A nanobody against archaeal ribosomal protein uL14

An isoleucine on a strand of the target offers a binder both a hydrophobic side chain to lean on and a backbone open to hydrogen bonding. Around it lie other strand residues, part of a helix and loops carrying charged groups. The target is the archaeal large ribosomal subunit protein uL14, and the binder is a nanobody.

Target sequence: MGTRRKLGRKRIVKPRTSYGVSNGSRLFITDNSGAKIAKIINVDHTKTRQRRLPKATVGDVVTVTIKKGKPELRGNILKAVVVRQRRIFRRIDGTRLCFEDNAGVIITPEGDPKGTEIRGPIAREAAEMFPRLASISSLIV

Starting nanobody: QLQLVESGGGLVQAGGSMRLSCAASRNDPNYQFGWHRQAPGKQRELVAKIIEGVILQADSVKGRFTISRDNTKNTVYLQMNSLKVEDTAVYYCAAFNLRTYDQYWGQGTQVTVSS

The predicted pose of the binder on its target:
Amino acid sequence: MGTRRKLGRKRIVKPRTSYGVSNGSRLFITDNSGAKIAKIINVDHTKTRQRRLPKATVGDVVTVTIKKGKPELRGNILKAVVVRQRRIFRRIDGTRLCFEDNAGVIITPEGDPKGTEIRGPIAREAAEMFPRLASISSLIV
Amino acid sequence: QLQLVESGGGLVQAGGSMRLSCAASRNDPNYQFGWHRQAPGKQRELVAKIIEGVILQADSVKGRFTISRDNTKNTVYLQMNSLKVEDTAVYYCAAFNLRTYDQYWGQGTQVTVSS
């Protein structure tokens, strides 16, 4: 009796060891949107075959609540892109790097930055996924 | 210029149930909708919010109140069960635009829970 899987699909979803944030994680908001600190409540690209907590890395979109910032933003649910993470991640060329904090940039539902300026560096992965973030960034690493 | 019209409020006995409705004048995916309430002499407080199936709600109503949205009718509902006298308040429908950050409020509907 065969318990061997006979599936037509070849894609094996492996855990991403570079995940740096998850539901409950806080992000410093590093733009001038008016938000300062956000808390992740959902990861928008949750992998459907994983039963573990949703996790995100640089370049991923997350749904957040605003914990500090302008009064009109606090308590509201917004979208953000993770642009920095503390946890070490790998690139295809074998480079390993990390940032000093976990940070995000507020975006509209269409993926455009809400602010006009990003303070500090953003990961290349985020800039590649969201070219509009690259255009308002002074440093892409 | 979003218009929000609440309905369904009124008088109800403690332990009873009531459903509030909020009709929005536009079907715009950029709006997150929610319910707030303001009891006499207290500040307005969040009851529940919903966007794309993600729900945020106050601990004081957890397990008793359910927020839902019918996108085909452009209407947001608040189902309130096991009502308590302390739930007596004016309930406001609210909408927040994710693109413009504009905040809109309905006129409010009174919910009175008698013992």
């Amino acid at each position: 009796m065969g318990t061997r899987r006979k599936l037509g699909r070849k894609r094996i979803v492996k855990p991403r060891t570079s995940y740096g944030v998850s539901n409950g994680s806080r992000l410093f908001i590093t733009d001038n949107s008016g938000a300062k600190i956000a808390k992740i409540i959902n990861v928008d690209h949750t992998k459907t075959r994983q039963r573990r907590l949703p996790k995100a890395t640089v370049g991923d979109v997350v749904t957040v609540t605003i914990k500090k910032g302008k009064p009109e933003l606090r308590g509201n649910i917004l979208k953000a892109v993770v642009v920095r993470q503390r946890r070490i991640f790998r690139r295809i060329d074998g480079t390993r790097l990390c940032f000093e904090d976990n940070a995000g940039v507020i975006i509209t539902p269409e993926g455009d930055p809400k602010g006009t300026e990003i303070r500090g560096p953003i990961a290349r992965e985020a800039a590649e996924m969201f070219p509009r973030l690259a255009s308002i960034s002074s440093l892409i690493v | 210029q979003l218009q929000l019209v609440e309905s369904g409020g009124g008088l109800v006995q403690a332990g009873g149930s009531m459903r509030l409705s909020c009709a929005a004048s536009r079907n715009d995916p950029n709006y997150q909708f929610g319910w707030h309430r303001q009891a006499p002499g207290k500040q307005r407080e969040l009851v529940a919010k919903i966007i794309e199936g993600v729900i945020l709600q106050a601990d004081s109503v957890k397990g008793r109140f359910t927020i839902s949205r019918d996108n085909t009718k452009n209407t947001v509902y608040l189902q309130m069960n096991s009502l308590k006298v302390e739930d007596t308040a004016v309930y406001y429908c609210a909408a927040f635009n994710l693109r413009t950050y504009d905040q809109y409020w309905g006129q409010g509907t009174q919910v009175t829970v008698s013992s």

Numbering runs sequentially along each chain and follows no antibody scheme. Every structure and every effect on binding here comes from a prediction model's assessment of the interface, and none is measured.

In the starting design, Q32 of CDR1 touches that isoleucine, target I77, and hydrogen bonds to its backbone. In CDR2, I51 also rests on target I77, K49 hydrogen bonds to target G75 and N76, E52 forms a salt bridge with target K79, and V54 meets target I41 and N42. CDR3 places F96, L98 and Y101 around target L78, while R99 reaches target E110 and K114. Each step makes a replacement in the reference, the best design so far, and is judged against it.

Step 1, P29R in CDR1, is predicted to weaken binding. The proline has no lasting contact with the target, yet with arginine the nanobody cannot be placed with confidence. Contacts do not explain this, though proline's rigidity may help shape the loop.

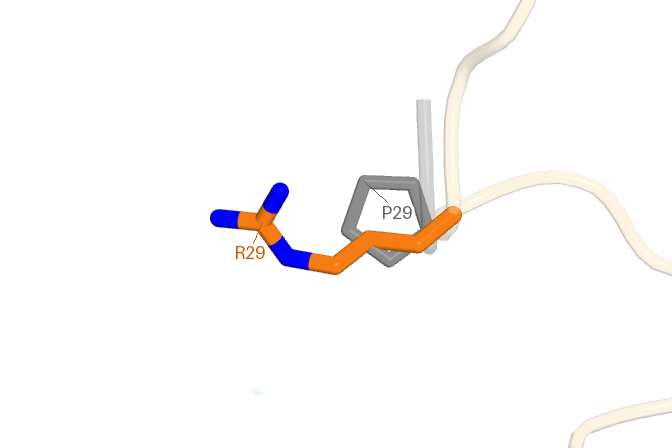
P29R, with the old side chain gray and the new one orange; target residues, blue in these close-ups, are too distant to appear here. Only one of the repeated predictions is pictured each time, with dashes for its possible hydrogen bonds; a bond that most other predictions lack is treated as absent in the text.

Step 2, F96R in CDR3, brings a large predicted loss. The phenylalanine lies against target N76 and L78, whereas the arginine variant has no reliable docking position. A flexible, charged side chain is probably a poor substitute for a flat ring beside a leucine.

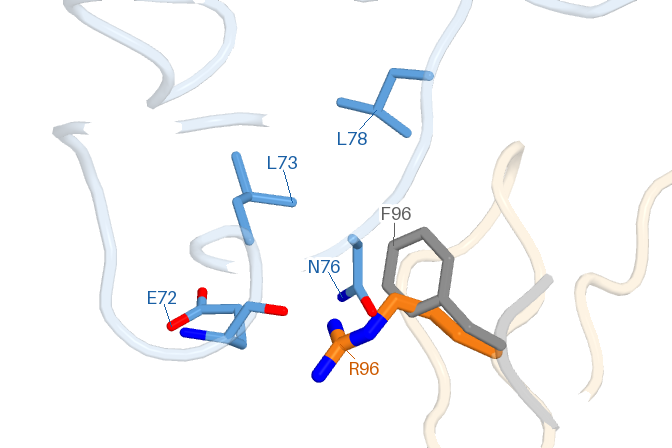
F96R laid onto the reference pose, with target E72, L73, N76 and L78.

In step 3, Y101E in CDR3 is expected to hurt badly. The tyrosine fits against target L73, L78 and K114, and with glutamate the arrangement of the complex becomes uncertain. The nearby lysine might welcome an acid, but losing the ring and putting a charge beside leucines likely costs more.

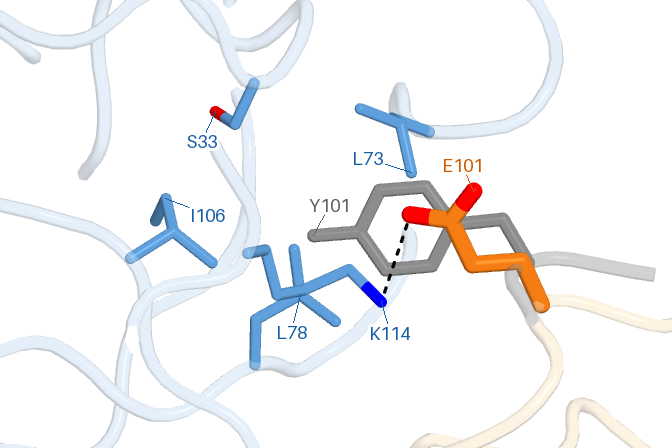
Y101E among target S33, L73, L78, I106 and K114.

Step 4 makes Q32M in CDR1, and predicted affinity is far lower. Glutamine both touches target I77 and bonds to its backbone, while the methionine variant finds no convincing fit. Methionine is similar in size but lacks the amide, which suggests that the hydrogen bond matters.

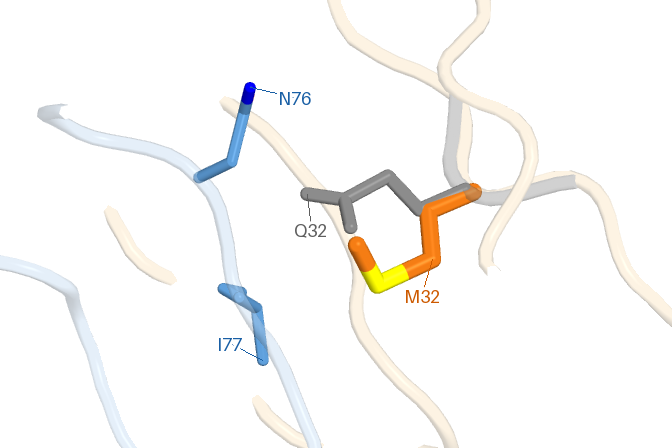
Q32M laid onto the reference pose, beside target N76 and I77.

Step 5, Y101Q, is predicted to weaken binding greatly. The ring's contacts with target L73, L78 and K114 give way to a poorly defined complex. Since glutamine is neutral, charge alone cannot account for the losses at this position, and the missing ring is the likelier common cause.

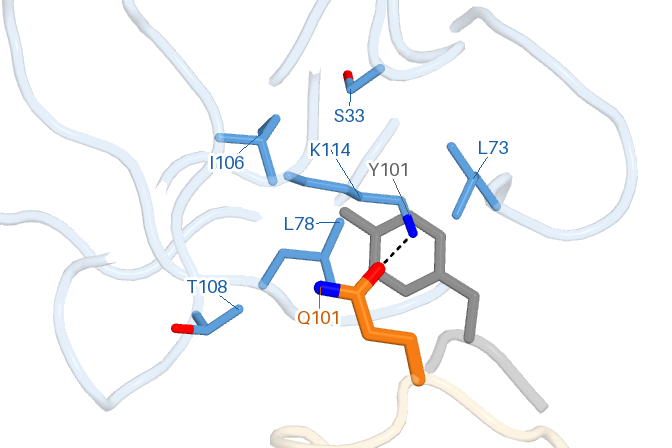
Y101Q with target S33, L73, L78, I106, T108 and K114.

Q32W, in step 6, gives a large predicted loss. The model no longer settles on a binding mode. Tryptophan can donate a hydrogen bond, but its bulky ring probably cannot reproduce glutamine's approach to the backbone of target I77.

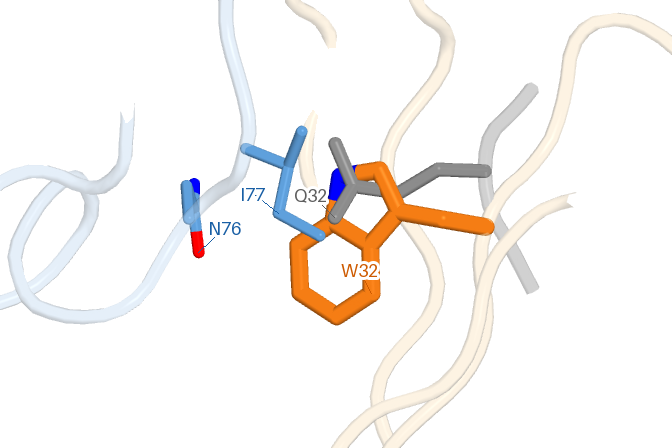
Q32W next to target N76 and I77.

With T100E in CDR3, step 7, predicted affinity is much lower. The threonine only grazes target K114, yet the glutamate variant cannot be docked with any certainty. So light a contact does not explain the result, and a neighboring lysine is evidently no guarantee of a useful salt bridge.

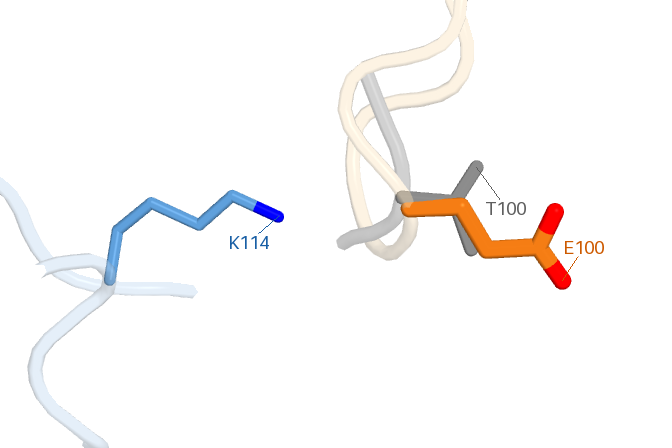
T100E near target K114.

Step 8, L56S in CDR2, is expected to hurt. The leucine sits just within reach of target T65, G75 and I77, and with serine the nanobody's placement is doubtful. A side chain this short may leave that part of the strand surface uncovered. The starting design is still the reference.

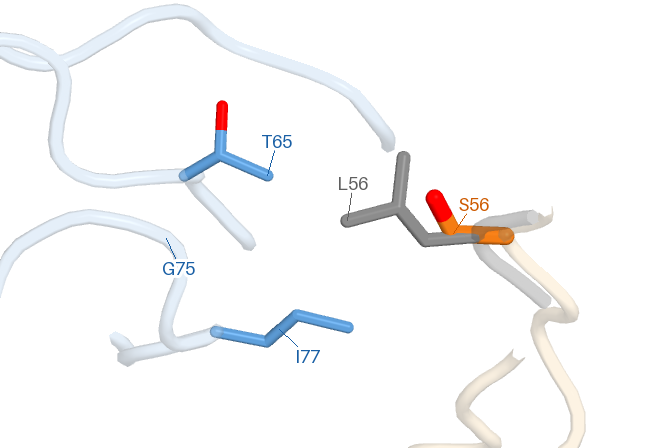
L56S laid onto the reference pose, with target T65, G75 and I77.

Step 9, Y101F, is predicted to strengthen binding. Without its hydroxyl, the ring keeps target L78 and K114 and trades target L73 for T108. Elsewhere, binder L56 settles against target I77 and binder Q103 gains a hydrogen bond to target N76, while binder R99 loses its backbone hydrogen bond to target K114. This largely hydrophobic patch seems to prefer a ring with no polar tip. Y101F is carried forward in the new reference.

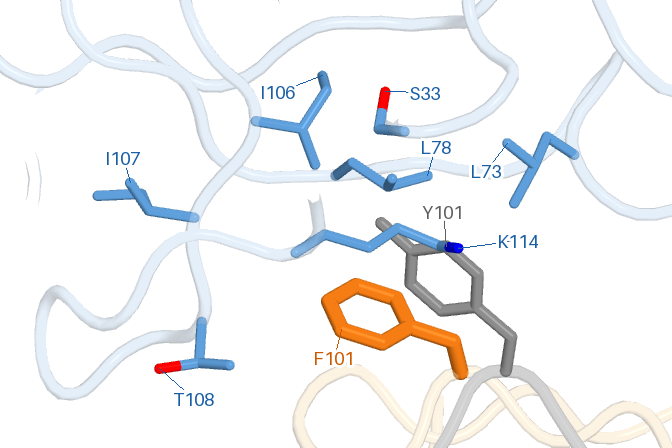
Y101F surrounded by target S33, L73, L78, I106, I107, T108 and K114.

In step 10, R99N in CDR3 is a predicted loss. In this reference the arginine lies against target E110. Asparagine gives that up and makes a backbone hydrogen bond to target K114, while binder F101 shifts from target T108 to L73. In this setting, the new bond apparently does not repay what is lost.

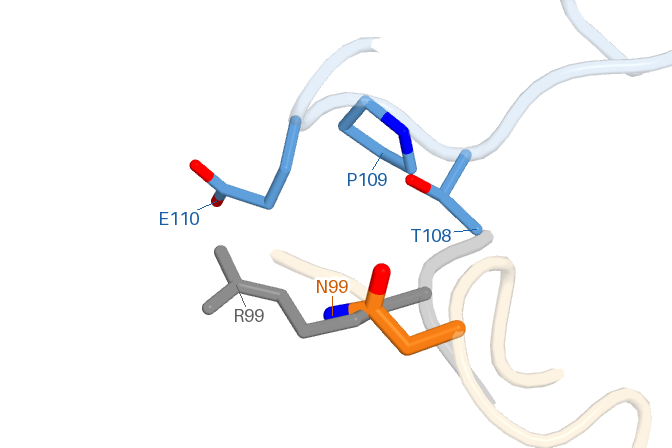
R99N beside target T108, P109 and E110.

Step 11 is L56T, and predicted affinity is lower. Leucine now rests against target I77, whereas threonine only skims target I41, T65 and I77. As with serine, the side chain is probably too short to sit firmly on the strands.

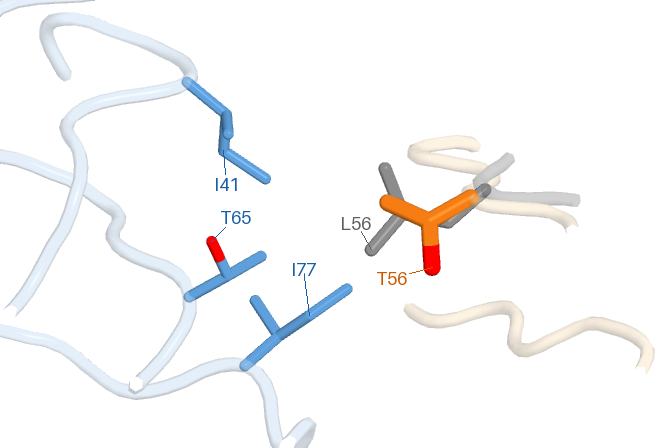
L56T facing target I41, T65 and I77.

R99D, in step 12, is predicted to weaken binding. Aspartate makes the backbone hydrogen bond to target K114, but puts a negative charge near target E110, where arginine made contact. Binder F101 again moves from target T108 to L73, and binder Q103 loses its bond to target N76. Repulsion may contribute, although neutral asparagine also falls short of this reference.

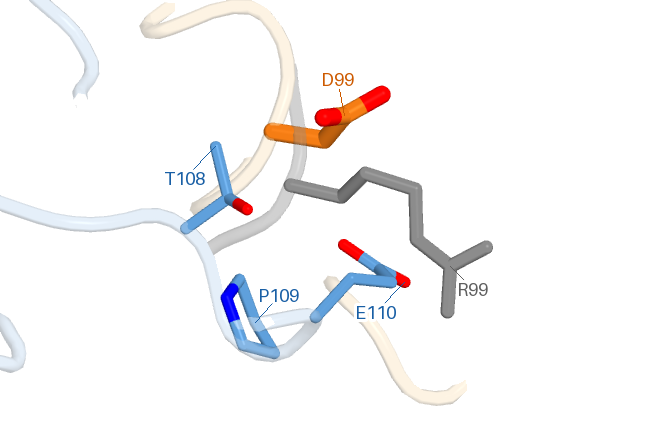
R99D beside target T108, P109 and E110.

Step 13, Q103Y in CDR3, is expected to hurt severely. Glutamine hydrogen bonds to target N76, and the tyrosine variant yields no trustworthy complex. The starting design docks without that bond, so crowding by the larger ring may matter more than the lost bond itself.

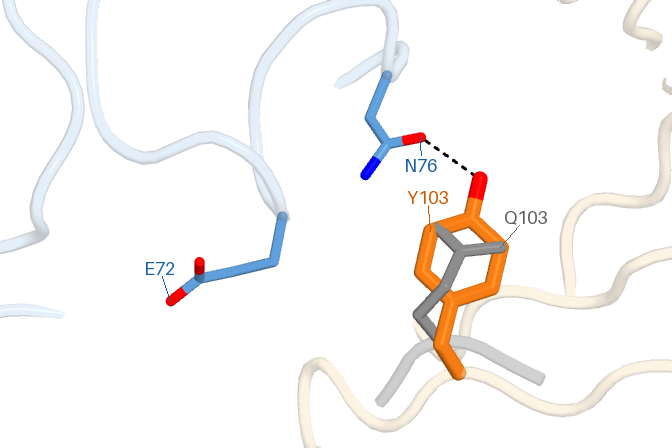
Q103Y with target E72 and N76.

Step 14 makes F101I, a large predicted loss. The phenylalanine contacts target L78, T108 and K114, but with isoleucine the binding mode is unresolved. Hydrophobicity alone appears insufficient here, as a shorter, branched side chain lacks the reach and flat face of an aromatic ring.

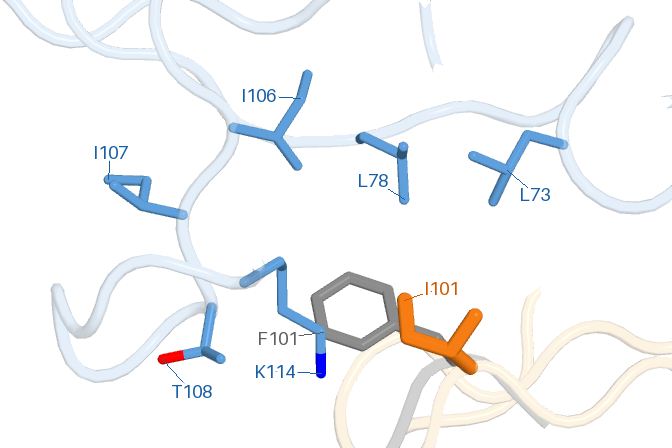
F101I among target L73, L78, I106, I107, T108 and K114.

In step 15, L98N in CDR3 leaves predicted affinity about the same. Asparagine lies against target P109 as leucine does, and binder Q32 picks up a contact with target N76. The position seems to accept a polar side chain of similar size. With no clear gain, the reference keeps L98.

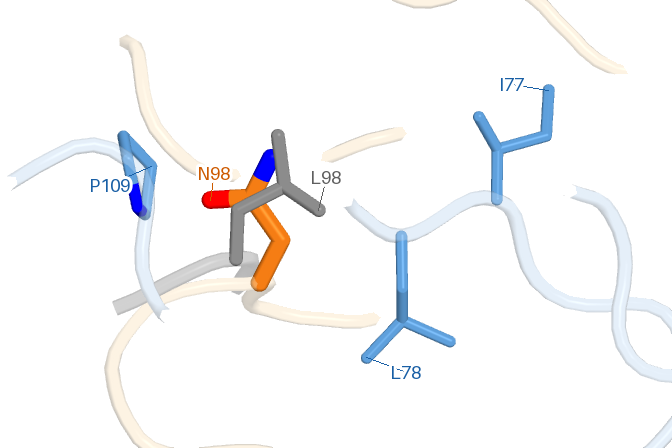
L98N near target I77, L78 and P109.

Step 16, I51Y in CDR2, brings a large predicted gain. Both side chains rest on target I77. Meanwhile, binder F101 moves from target T108 to L73, and binder Q103 loses its hydrogen bond to target N76. The broad ring may cover the target's isoleucine more fully, but the contacts alone do not explain the size of the effect. The reference becomes I51Y/Y101F.

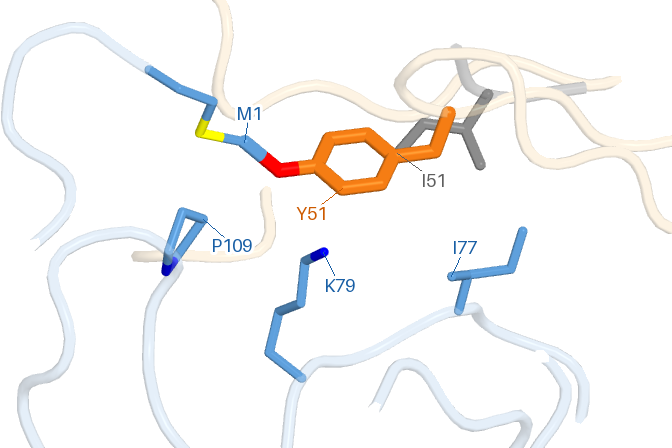
I51Y with target M1, I77, K79 and P109.

L56Q, in step 17, is expected to make little difference. Leucine contacts target I77, and glutamine extends across target I41, T65 and I77. Set beside serine and threonine, which were tried on earlier references, this suggests that length matters more here than hydrophobicity. The wider contact brings no clear benefit, so L56 stays.

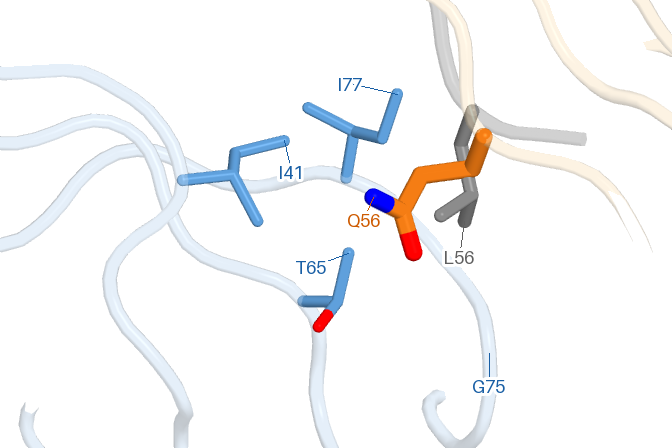
L56Q facing target I41, T65, G75 and I77.

Step 18 makes R99N in the current reference, and predicted affinity is higher. Here the arginine touches target E110, forms a salt bridge with it and has a backbone hydrogen bond to target K114. Asparagine keeps only the backbone bond, so the contacts offer no explanation for the gain. The sole sequence difference from step 10, where this replacement is a predicted loss, is I51Y: a change in one loop can reverse the predicted effect of a change in another. R99N is kept.

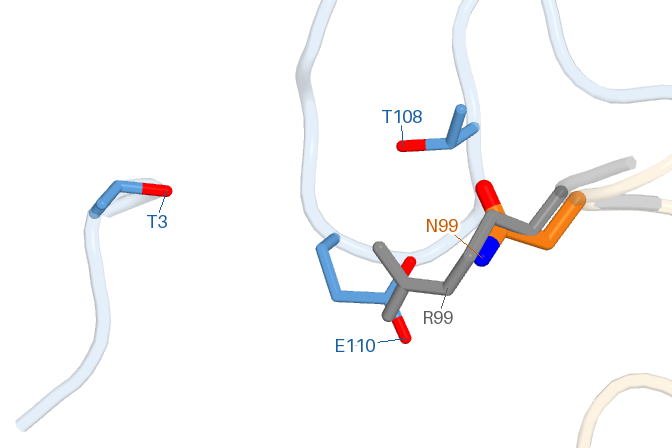
R99N with target T3, T108 and E110.

The best design overall is I51Y/R99N/Y101F, with a confidently modelled interface and a predicted affinity far higher than that of the start.

Final nanobody: QLQLVESGGGLVQAGGSMRLSCAASRNDPNYQFGWHRQAPGKQRELVAKIYEGVILQADSVKGRFTISRDNTKNTVYLQMNSLKVEDTAVYYCAAFNLNTFDQYWGQGTQVTVSS

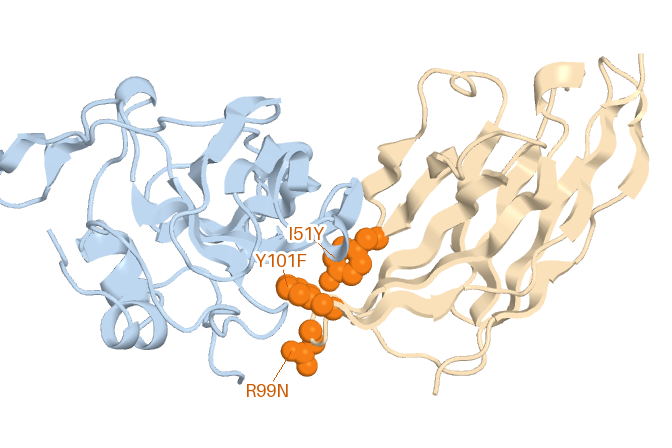
The whole final complex, with the target pale blue, the nanobody pale orange and the side chains that differ from the start as orange spheres.

The predictions favor a binder that covers target I77 and the neighboring L73 and L78 with aromatic rings. On the binder, that means tyrosine at 51 and phenylalanine at 96 and 101. At 101, tyrosine serves less well, and glutamate, glutamine and isoleucine are strongly disfavored. Binder position 32 favors glutamine, which bonds to the backbone of target I77, and position 56 favors the reach of leucine or glutamine. Position 98 accepts leucine or asparagine against target P109.

Around this core, the final model has hydrogen bonds from binder N30 to target E110 and from binder K49 to target N76, a salt bridge from binder E52 to target K79, and binder V54 against target I41 and N42, though no replacement tests these. At binder position 99, asparagine is favored over arginine only with Y51 present, and it keeps the backbone bond to target K114 without a salt bridge.

In the binder, the predictions argue against arginine at 29 or 96, acids at 99 or 100, short polar side chains at 56, methionine or tryptophan at 32, and tyrosine at 103.